# An antibody Fv against a phosphopantetheine attachment site

A surface that mixes carboxylates, amides and exposed hydrocarbon poses an awkward problem: a binder has to cover the greasy parts without stripping water from polar groups it cannot satisfy. Here that surface belonged to a phosphopantetheine attachment site from Gammaproteobacteria, possibly one domain of a larger protein. All structures were computed, and every verdict on binding came from a predicted score for the interface rather than a measurement.

Target sequence: MLDAQQVKNEVLDNIIQEVATILSEKSQPITQLESATAFSELSLTSLDLAELISNLEARYEVDPFEELVAITSVVTIDDLAAAYTLGLSGQSEETHDALSEELKAIKNQTR

Starting Fv: VH: EVQLVESGGGLIQPGGSLRLSCAASGLTVSKNGMHWVRQAPGKGLEWVSVLRYNGDTDYADSVKGRFTISRNNSKNTLYLQMNSLRAEDTAIYYCARRFFLILDSWGQGTLVTVSS VL: DIQMTQSPSSVSASVGDRVTITCRASQGISNYLAWYQQKPGKAPQLLIYAASKLQSGVPPRFSGSGSGTDFTLTITSLQPEDFASYYCQQNYLNPPWTFGGGTKVEIK

Modelled complex:
């Protein structure tokens, strides 16, 4: 099972890859992209940013900006990676509810 | 711990229908991308369908129009309604959860046999 | 749709052998490829994600490499517990997330 730092590192790499792809498609010079890079330092339009977020949401099957993170708090690549890492951690979290416990009990009885 | 338990498989004649269930614990079905993957006897894995976290669905071409993926949130259960079954639909059907680019949790599978 | 061509379909090998399995994608998928191991009567289990990253608990004799369209899984010293079927799966952006045809690794 991946720990939170491993997940964040992979999300960071993915975001950097996606940003680099978008910039390359716009014929921009190759830029050193780091976790601390602010989106304001990049030649990205609002449409480019929407595409990036849409791809991340589709890829990771989570929308961290619905309930967990204010989109306005995202300034850097690291901030975006942290938002998705938080969203992914909520998906991996074991839920405790009556149905889940009942299902476990039934499953144990049939073994 | 995440557990997925499939049920509803059995023997059915061509043209018939079955509904498979996948009861989940340790995750919330409505907050995850949930999948069906099948494996014909002695053959490889074939992706069948997804119900995405946002409610969107998609299907392999081989089952489009015949299979419907759905869920019941209060029962935390994923379903696959299979209609107009064919011999080539004979397989073990697994439900699986997609987490972080991978199918990290799989059920043990339920066998569907379509035979006259 | 992205097709995954996996080879060989089977390999007969001895304990200690090096085994190499390849997958080719019909279009570029960057590093969005996973490898699964499946033992008879069991569901698949993840070995490798992001083409080259080992899942926790996977022995270091397993390694993955490749990017773009060509990917390789290598077992550097085959052990008795490694006799199983292996599958690649692309997980590039949108469904369908297709599997390779599988490789059965059998004891010689």

Antibody residues carry HC (heavy chain) or LC (light chain) and are numbered sequentially along each chain; unprefixed residues belong to the target. At the start, CDR-H3 lay across Arg59, Tyr60 and Leu88, CDR-H2 met the Glu61 loop, and the LC faced the helix bearing Glu10, Asn14 and Gln17.

## CDR-H3 and its neighbours

The first mutant combined HC Tyr53→Leu, HC Phe99→Pro and HC Leu101→Val. The CDR-H2 tyrosine had rested on Glu61 and Val62, while in CDR-H3 the phenylalanine covered Leu88, Gln91 and Ser92 and the leucine met Arg59 and Tyr60. Predicted affinity fell steeply. No reliable pose emerged, though losing aromatic surface and forcing proline into the loop were plausible causes.

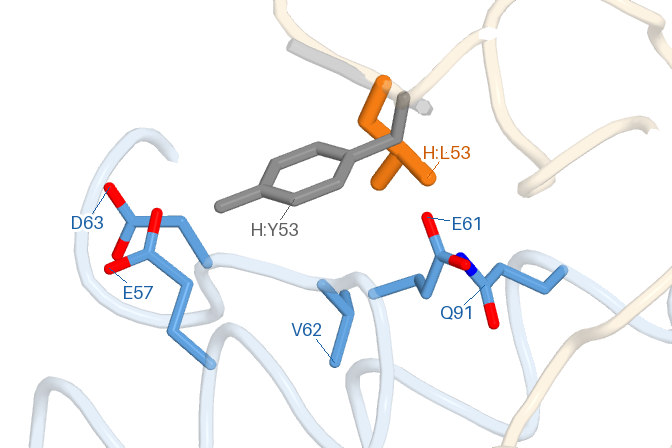
HC Tyr53→Leu overlaid on the earlier pose near Glu61, Val62 and Asp63, with the old side chain gray, the new one orange and target residues blue. Here and below, any dashes link polar atoms that lie close in one sampled model; the text follows the consensus of the predictions, so the two can differ.

Again from the start came HC Gly33→Asn, HC Leu101→Glu and LC Ser30→Asn. The CDR-H1 glycine had grazed Glu61, the leucine lay on Arg59 and Tyr60, and the CDR-L1 serine hydrogen-bonded to Gln17. This mutant outperformed the start in silico and became the best design so far. HC Asn33 bonded to the Glu61 backbone, HC His35 gained a bond to Glu61, and LC Asn30 still held Gln17. HC Glu101 formed a salt bridge with Arg59 and a hydrogen bond to Asn14. Better polar pairing probably helped, but the credit could not be divided.

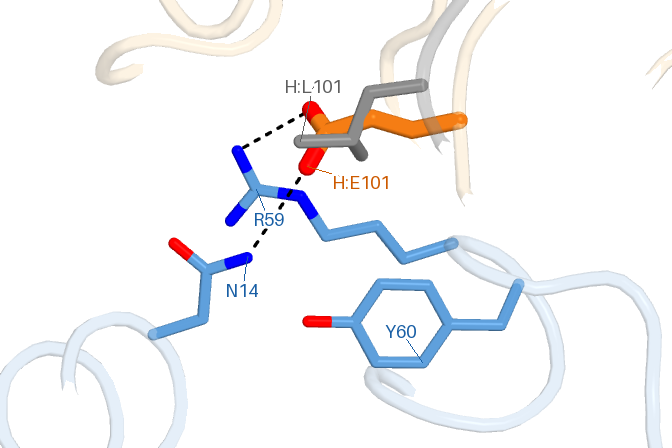
HC Leu101→Glu beside Asn14, Arg59 and Tyr60.

With those substitutions retained, HC Phe99→His, HC Glu101→Gln and LC Ala50→Gln altered the ring over Leu88 and Gln91, the acid facing Arg59 and Asn14, and a CDR-L2 residue just brushing Arg59. The result was a large drop in predicted affinity. The histidine bonded to the Leu88 backbone but packed only on Gln91, HC Gln101 bonded to Arg59, and LC Gln50 reached Asn14. These hydrogen bonds apparently did not repay the lost packing and charge.

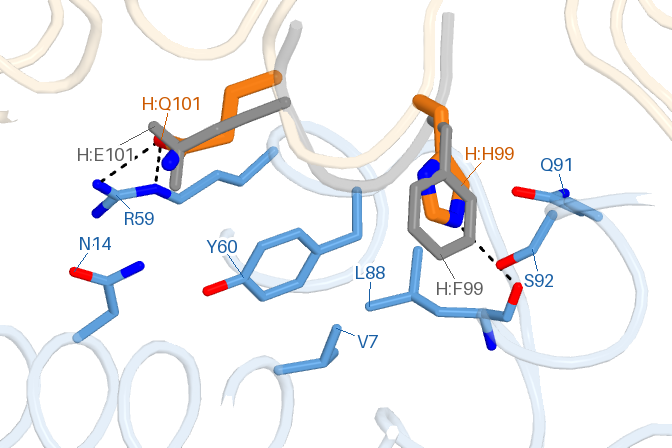
HC Phe99→His and HC Glu101→Gln among Asn14, Arg59, Leu88 and Gln91.

HC Phe99→Tyr added a hydroxyl to the same ring, alongside LC Leu93→Glu in CDR-L3, where leucine had touched Asn55 and Ala58. Predicted affinity was essentially unchanged, and neither was kept. The tyrosine still covered Met1, Leu88 and Gln91, while the glutamate sat near the like-charged Glu51. Both seemed tolerable, unless opposing effects cancelled.

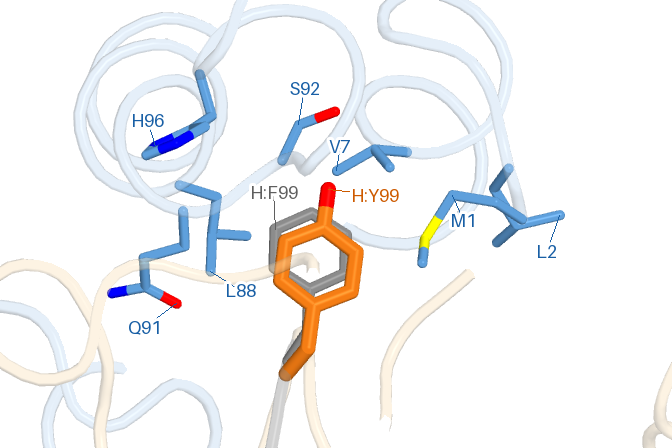
HC Phe99→Tyr near Met1, Leu88 and Gln91.

HC Glu101→Leu and LC Asn30→Ser restored starting residues in place of the acid that held Arg59 and Asn14 and the amide that held Gln17. The mutant underperformed the best design so far by a wide margin in silico. Serine kept the Gln17 bond, whereas leucine merely packed on Arg59 and Tyr60, making the loss of HC Glu101 the likelier cause.

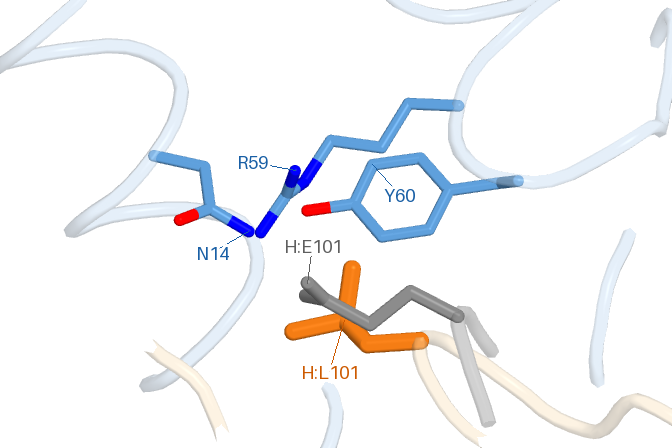
HC Glu101→Leu against Asn14, Arg59 and Tyr60.

## The Glu61 loop and the Glu10 helix

HC Arg98, in CDR-H3, formed a salt bridge with Glu61 and bonded to the Arg59 backbone; LC Tyr32, in CDR-L1, bonded to Glu18 and leaned on Arg59. With HC Arg98→Leu and LC Tyr32→Val, predicted affinity fell sharply. The replacements still touched Glu61 and Arg59, respectively, but hydrocarbon could supply none of the polar bonds, which probably explained the cost.

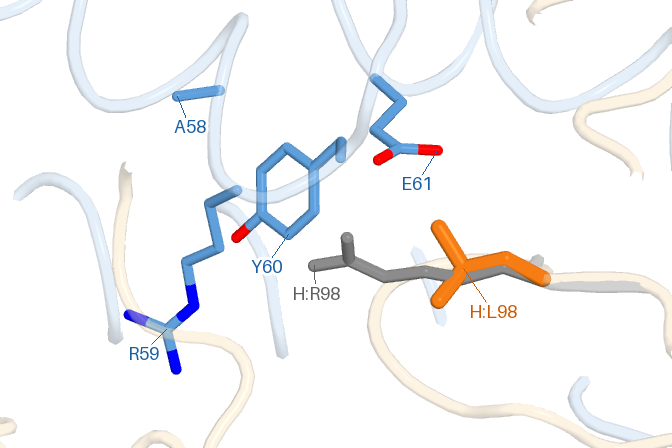
HC Arg98→Leu next to Arg59 and Glu61.

Next, HC Asn33→Gly removed the side chain bonded to the Glu61 backbone, and LC Leu93→Lys replaced the leucine on Asn55 and Ala58. This pair underperformed in silico. Both new residues made only glancing contact, and HC His35 and HC Tyr53 lost their bonds to Glu61 and the Asp63 backbone. The asparagine may have been organizing that network.

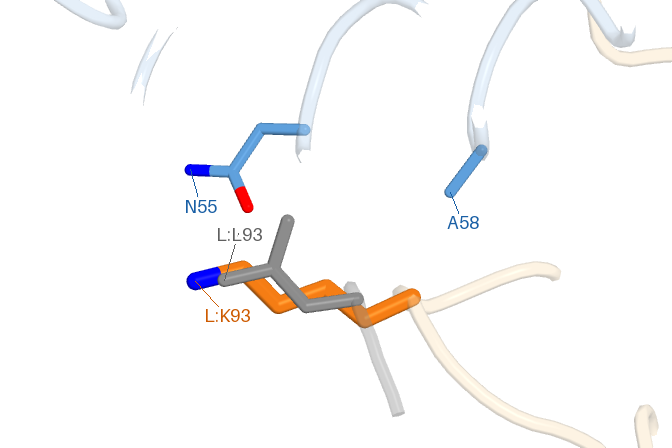
LC Leu93→Lys near Asn55 and Ala58.

HC Arg98→Tyr, HC Phe99→Tyr and LC Tyr49→Val changed the arginine paired with Glu61, the ring on Leu88 and Gln91, and a framework tyrosine bonded to Glu10. Predicted affinity fell. HC Tyr98 preserved the Arg59 backbone bond but had no charge for Glu61, and the valine lost steady contact. Since HC Tyr99 had seemed tolerable before, suspicion rested on those other losses.

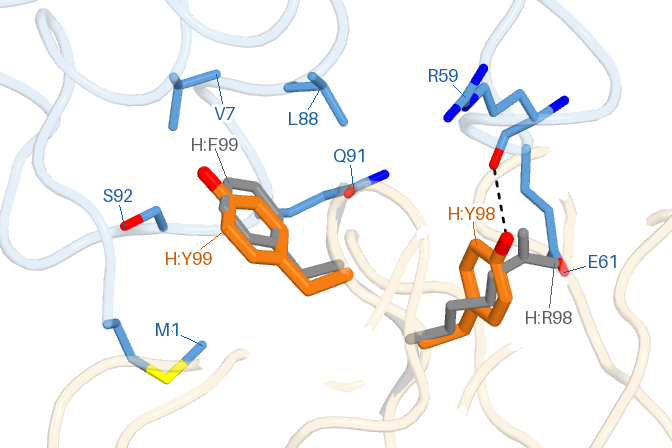
HC Arg98→Tyr and HC Phe99→Tyr with Arg59, Glu61, Leu88 and Gln91.

In CDR-H2, HC Arg52 also paired with Glu61, while LC Lys53 in CDR-L2 bridged Glu10 and Asp13. HC Arg52→Asn and LC Lys53→Arg were joined by HC Phe99→Ile over Leu88. In silico, the combination underperformed severely. It had no dependable pose, so blaming the missing HC charge or ring remained conjecture.

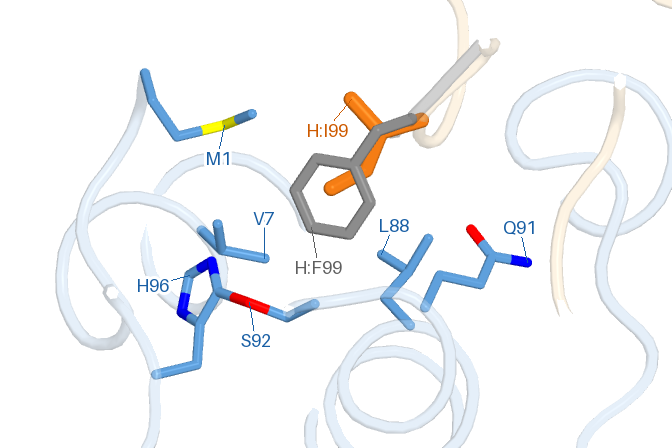
HC Phe99→Ile overlaid on the earlier pose near Leu88, Gln91 and Ser92.

LC Asn30→Thr, LC Tyr49→Lys and LC Lys53→Ile replaced the partners of Gln17, of Glu10, and of both Glu10 and Asp13, respectively. Predicted affinity went down. The new lysine formed a salt bridge with Glu10, but isoleucine only packed there and threonine let go of Gln17. The relocated charge seemingly could not cover everything surrendered, including the Asp13 pairing.

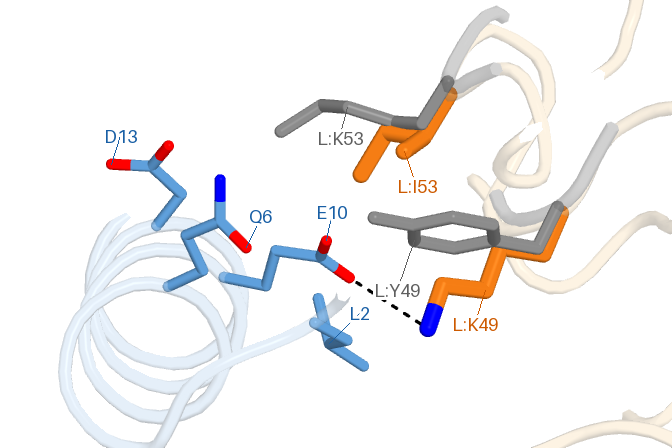
LC Tyr49→Lys and LC Lys53→Ile facing Glu10 and Asp13.

## Around Arg59 and CDR-L3

Another mutant carried HC Phe99→Tyr over Leu88, HC Glu101→Phe at the contact with Arg59 and Asn14, and LC Asn30→Asp at the bond to Gln17. A steep fall in predicted affinity followed. HC Phe101 packed on Arg59 and Tyr60 without the glutamate's polar bonds, and the aspartate came close to Glu18. Lost pairing and charge repulsion could both have contributed.

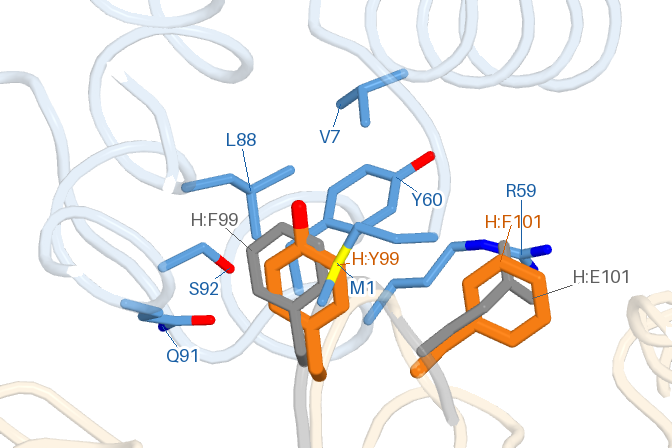
HC Phe99→Tyr and HC Glu101→Phe with Arg59, Tyr60, Leu88 and Gln91.

LC Leu93→Lys was then paired with LC Asn94→Gly. The leucine had lain on Asn55 and Ala58; the asparagine had no persistent target contact. Predicted affinity rose greatly, making this the best design so far, and both substitutions were carried forward. Neither new residue held the target steadily. Elsewhere, HC Phe99 gained packing on Val7, LC Asn30 on Gln17 and LC Tyr32 on Asn14, while HC Glu101 kept Asn14 but gave up its Arg59 salt bridge. Glycine may have let CDR-L3 relax and the Fv settle differently, but the contacts did not really explain the gain.

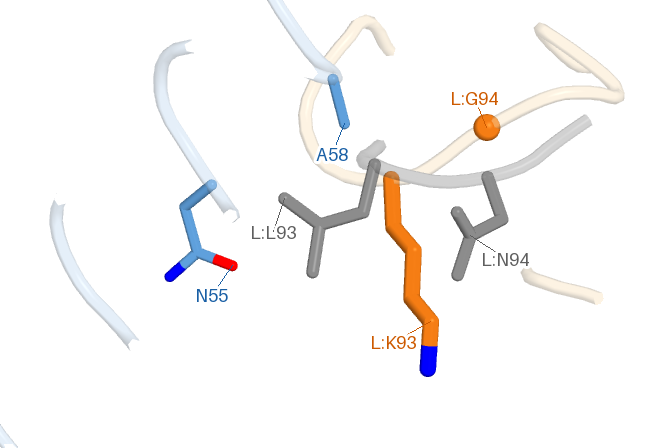
LC Leu93→Lys and LC Asn94→Gly near Asn55 and Ala58.

On this background, HC Phe99→Gln replaced the ring spanning Val7, Leu88, Gln91 and Ser92, and LC Trp97→Phe shrank a CDR-L3 residue that skimmed Ala58, Arg59 and Glu61. The mutant heavily underperformed in silico. Glutamine only brushed Gln91, and LC Phe97 only Glu61. Uncovering the hydrophobic patch was the likely cost, and the return of the HC Glu101 salt bridge did not offset it.

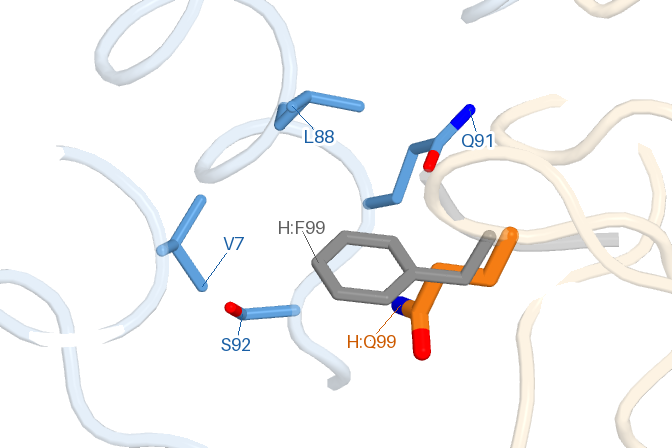
HC Phe99→Gln beside Val7, Leu88, Gln91 and Ser92.

HC Asn33→Gly, HC Glu101→Leu and LC Trp97→Ile removed the bonds to the Glu61 backbone and Asn14, together with the tryptophan's light touch around Arg59. Predicted affinity dropped a long way. The pose shifted: leucine settled on Arg59 and Tyr60, glycine scarcely reached Glu61, isoleucine lost steady contact, and HC Arg52 parted from Glu61. The polar anchors may have been setting the Fv's orientation.

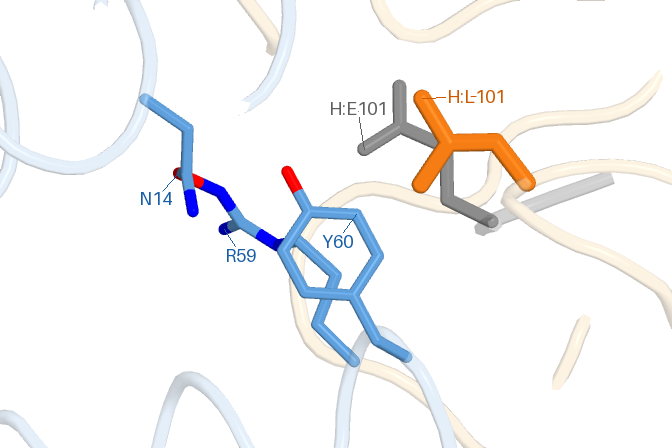
HC Glu101→Leu with Asn14, Arg59 and Tyr60.

## The flanking loops and the Val11 patch

HC Tyr53 packed on Val62 and bonded to the Asp63 backbone, while LC Tyr49 covered Leu2 and bonded to Glu10. HC Tyr53→Ile with LC Tyr49→Asp brought a large fall in predicted affinity. The complex could not be modelled with confidence, although losing both rings and putting an acid near Glu10 were reasonable suspects.

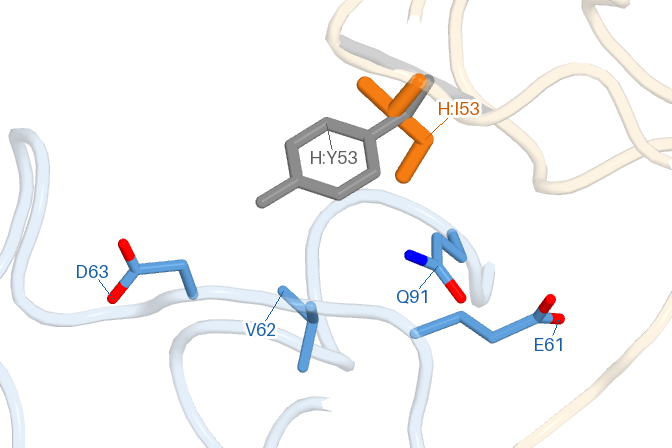
HC Tyr53→Ile overlaid on the earlier pose near Glu61, Val62 and Asp63.

HC Lys31→Arg, HC Asn33→Ser and LC Asn30→Ser changed a CDR-H1 residue grazing Gly90 and Gln91, the partner of the Glu61 backbone, and the amide lying on Gln17. Together they underperformed markedly in silico. Arginine stayed peripheral and LC Ser30 lost hold of Gln17. HC Ser33 bonded to Glu61 itself rather than its backbone, and the HC His35 bond vanished, suggesting that the shorter side chain could not support the same network.

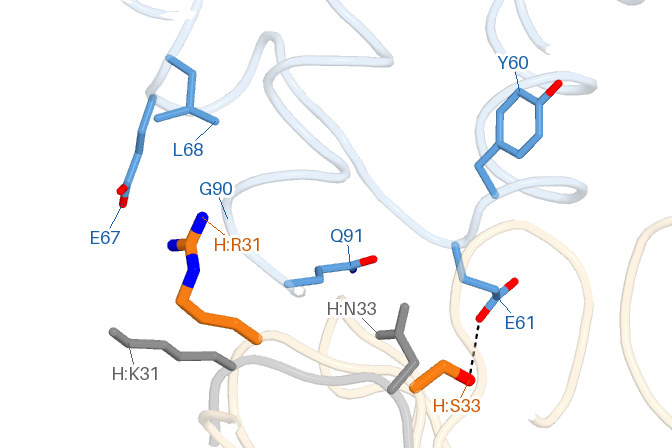
HC Lys31→Arg and HC Asn33→Ser near Glu61, Gly90 and Gln91.

HC Tyr53→Asp replaced the ring at Val62 and Asp63, and HC Phe100→Met the CDR-H3 ring lying among Leu2, Glu10, Val11 and Tyr60. Predicted affinity fell substantially. Methionine still packed widely, reaching Val7 and Leu88, but aspartate left the acidic loop and only skimmed Gln91, and HC Glu101 lost Asn14. Charge repulsion at the aspartate was plausible, although methionine's share could not be separated.

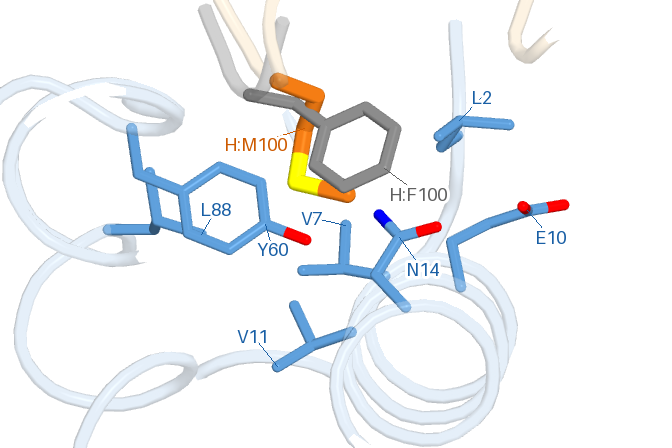
HC Phe100→Met among Leu2, Val7, Glu10, Val11, Tyr60 and Leu88.

## The whole interface

The best design overall carried HC Gly33→Asn, HC Leu101→Glu, LC Ser30→Asn, LC Leu93→Lys and LC Asn94→Gly. It far outperformed the start in silico, with a confidently modelled interface.

Final Fv: VH: EVQLVESGGGLIQPGGSLRLSCAASGLTVSKNNMHWVRQAPGKGLEWVSVLRYNGDTDYADSVKGRFTISRNNSKNTLYLQMNSLRAEDTAIYYCARRFFEILDSWGQGTLVTVSS VL: DIQMTQSPSSVSASVGDRVTITCRASQGINNYLAWYQQKPGKAPQLLIYAASKLQSGVPPRFSGSGSGTDFTLTITSLQPEDFASYYCQQNYKGPPWTFGGGTKVEIK

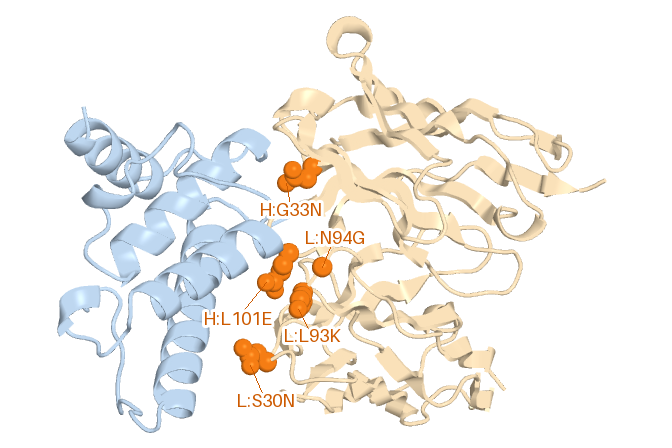
The final complex, with the target pale blue, the binder pale orange and side chains that differ from the start as orange spheres.

Since every mutant combined substitutions, the preferences at single positions were inferences. The predictions favored surrounding Glu61 with positive charge and hydrogen-bond donors, through HC Arg52, HC Arg98, HC Asn33 and HC His35, with HC Tyr53 covering Val62. They favored aromatic rings at HC positions 99 and 100 over Val7, Val11, Tyr60 and Leu88. HC position 101 did best with glutamate bonded to Asn14, even without an Arg59 salt bridge.

Along the acidic helix, the modelled preference was for LC Lys53 at Glu10 and Asp13, LC Tyr49 at Glu10, LC Tyr32 at Glu18 and LC Asn30 at Gln17. LC Lys93 with LC Gly94 was favored despite making no steady contact. The changes to avoid, by these predictions, were trading polar anchors for hydrocarbon, replacing the interface rings with small or non-aromatic side chains, and placing new acids near Glu10, Glu18 or the Glu61 loop.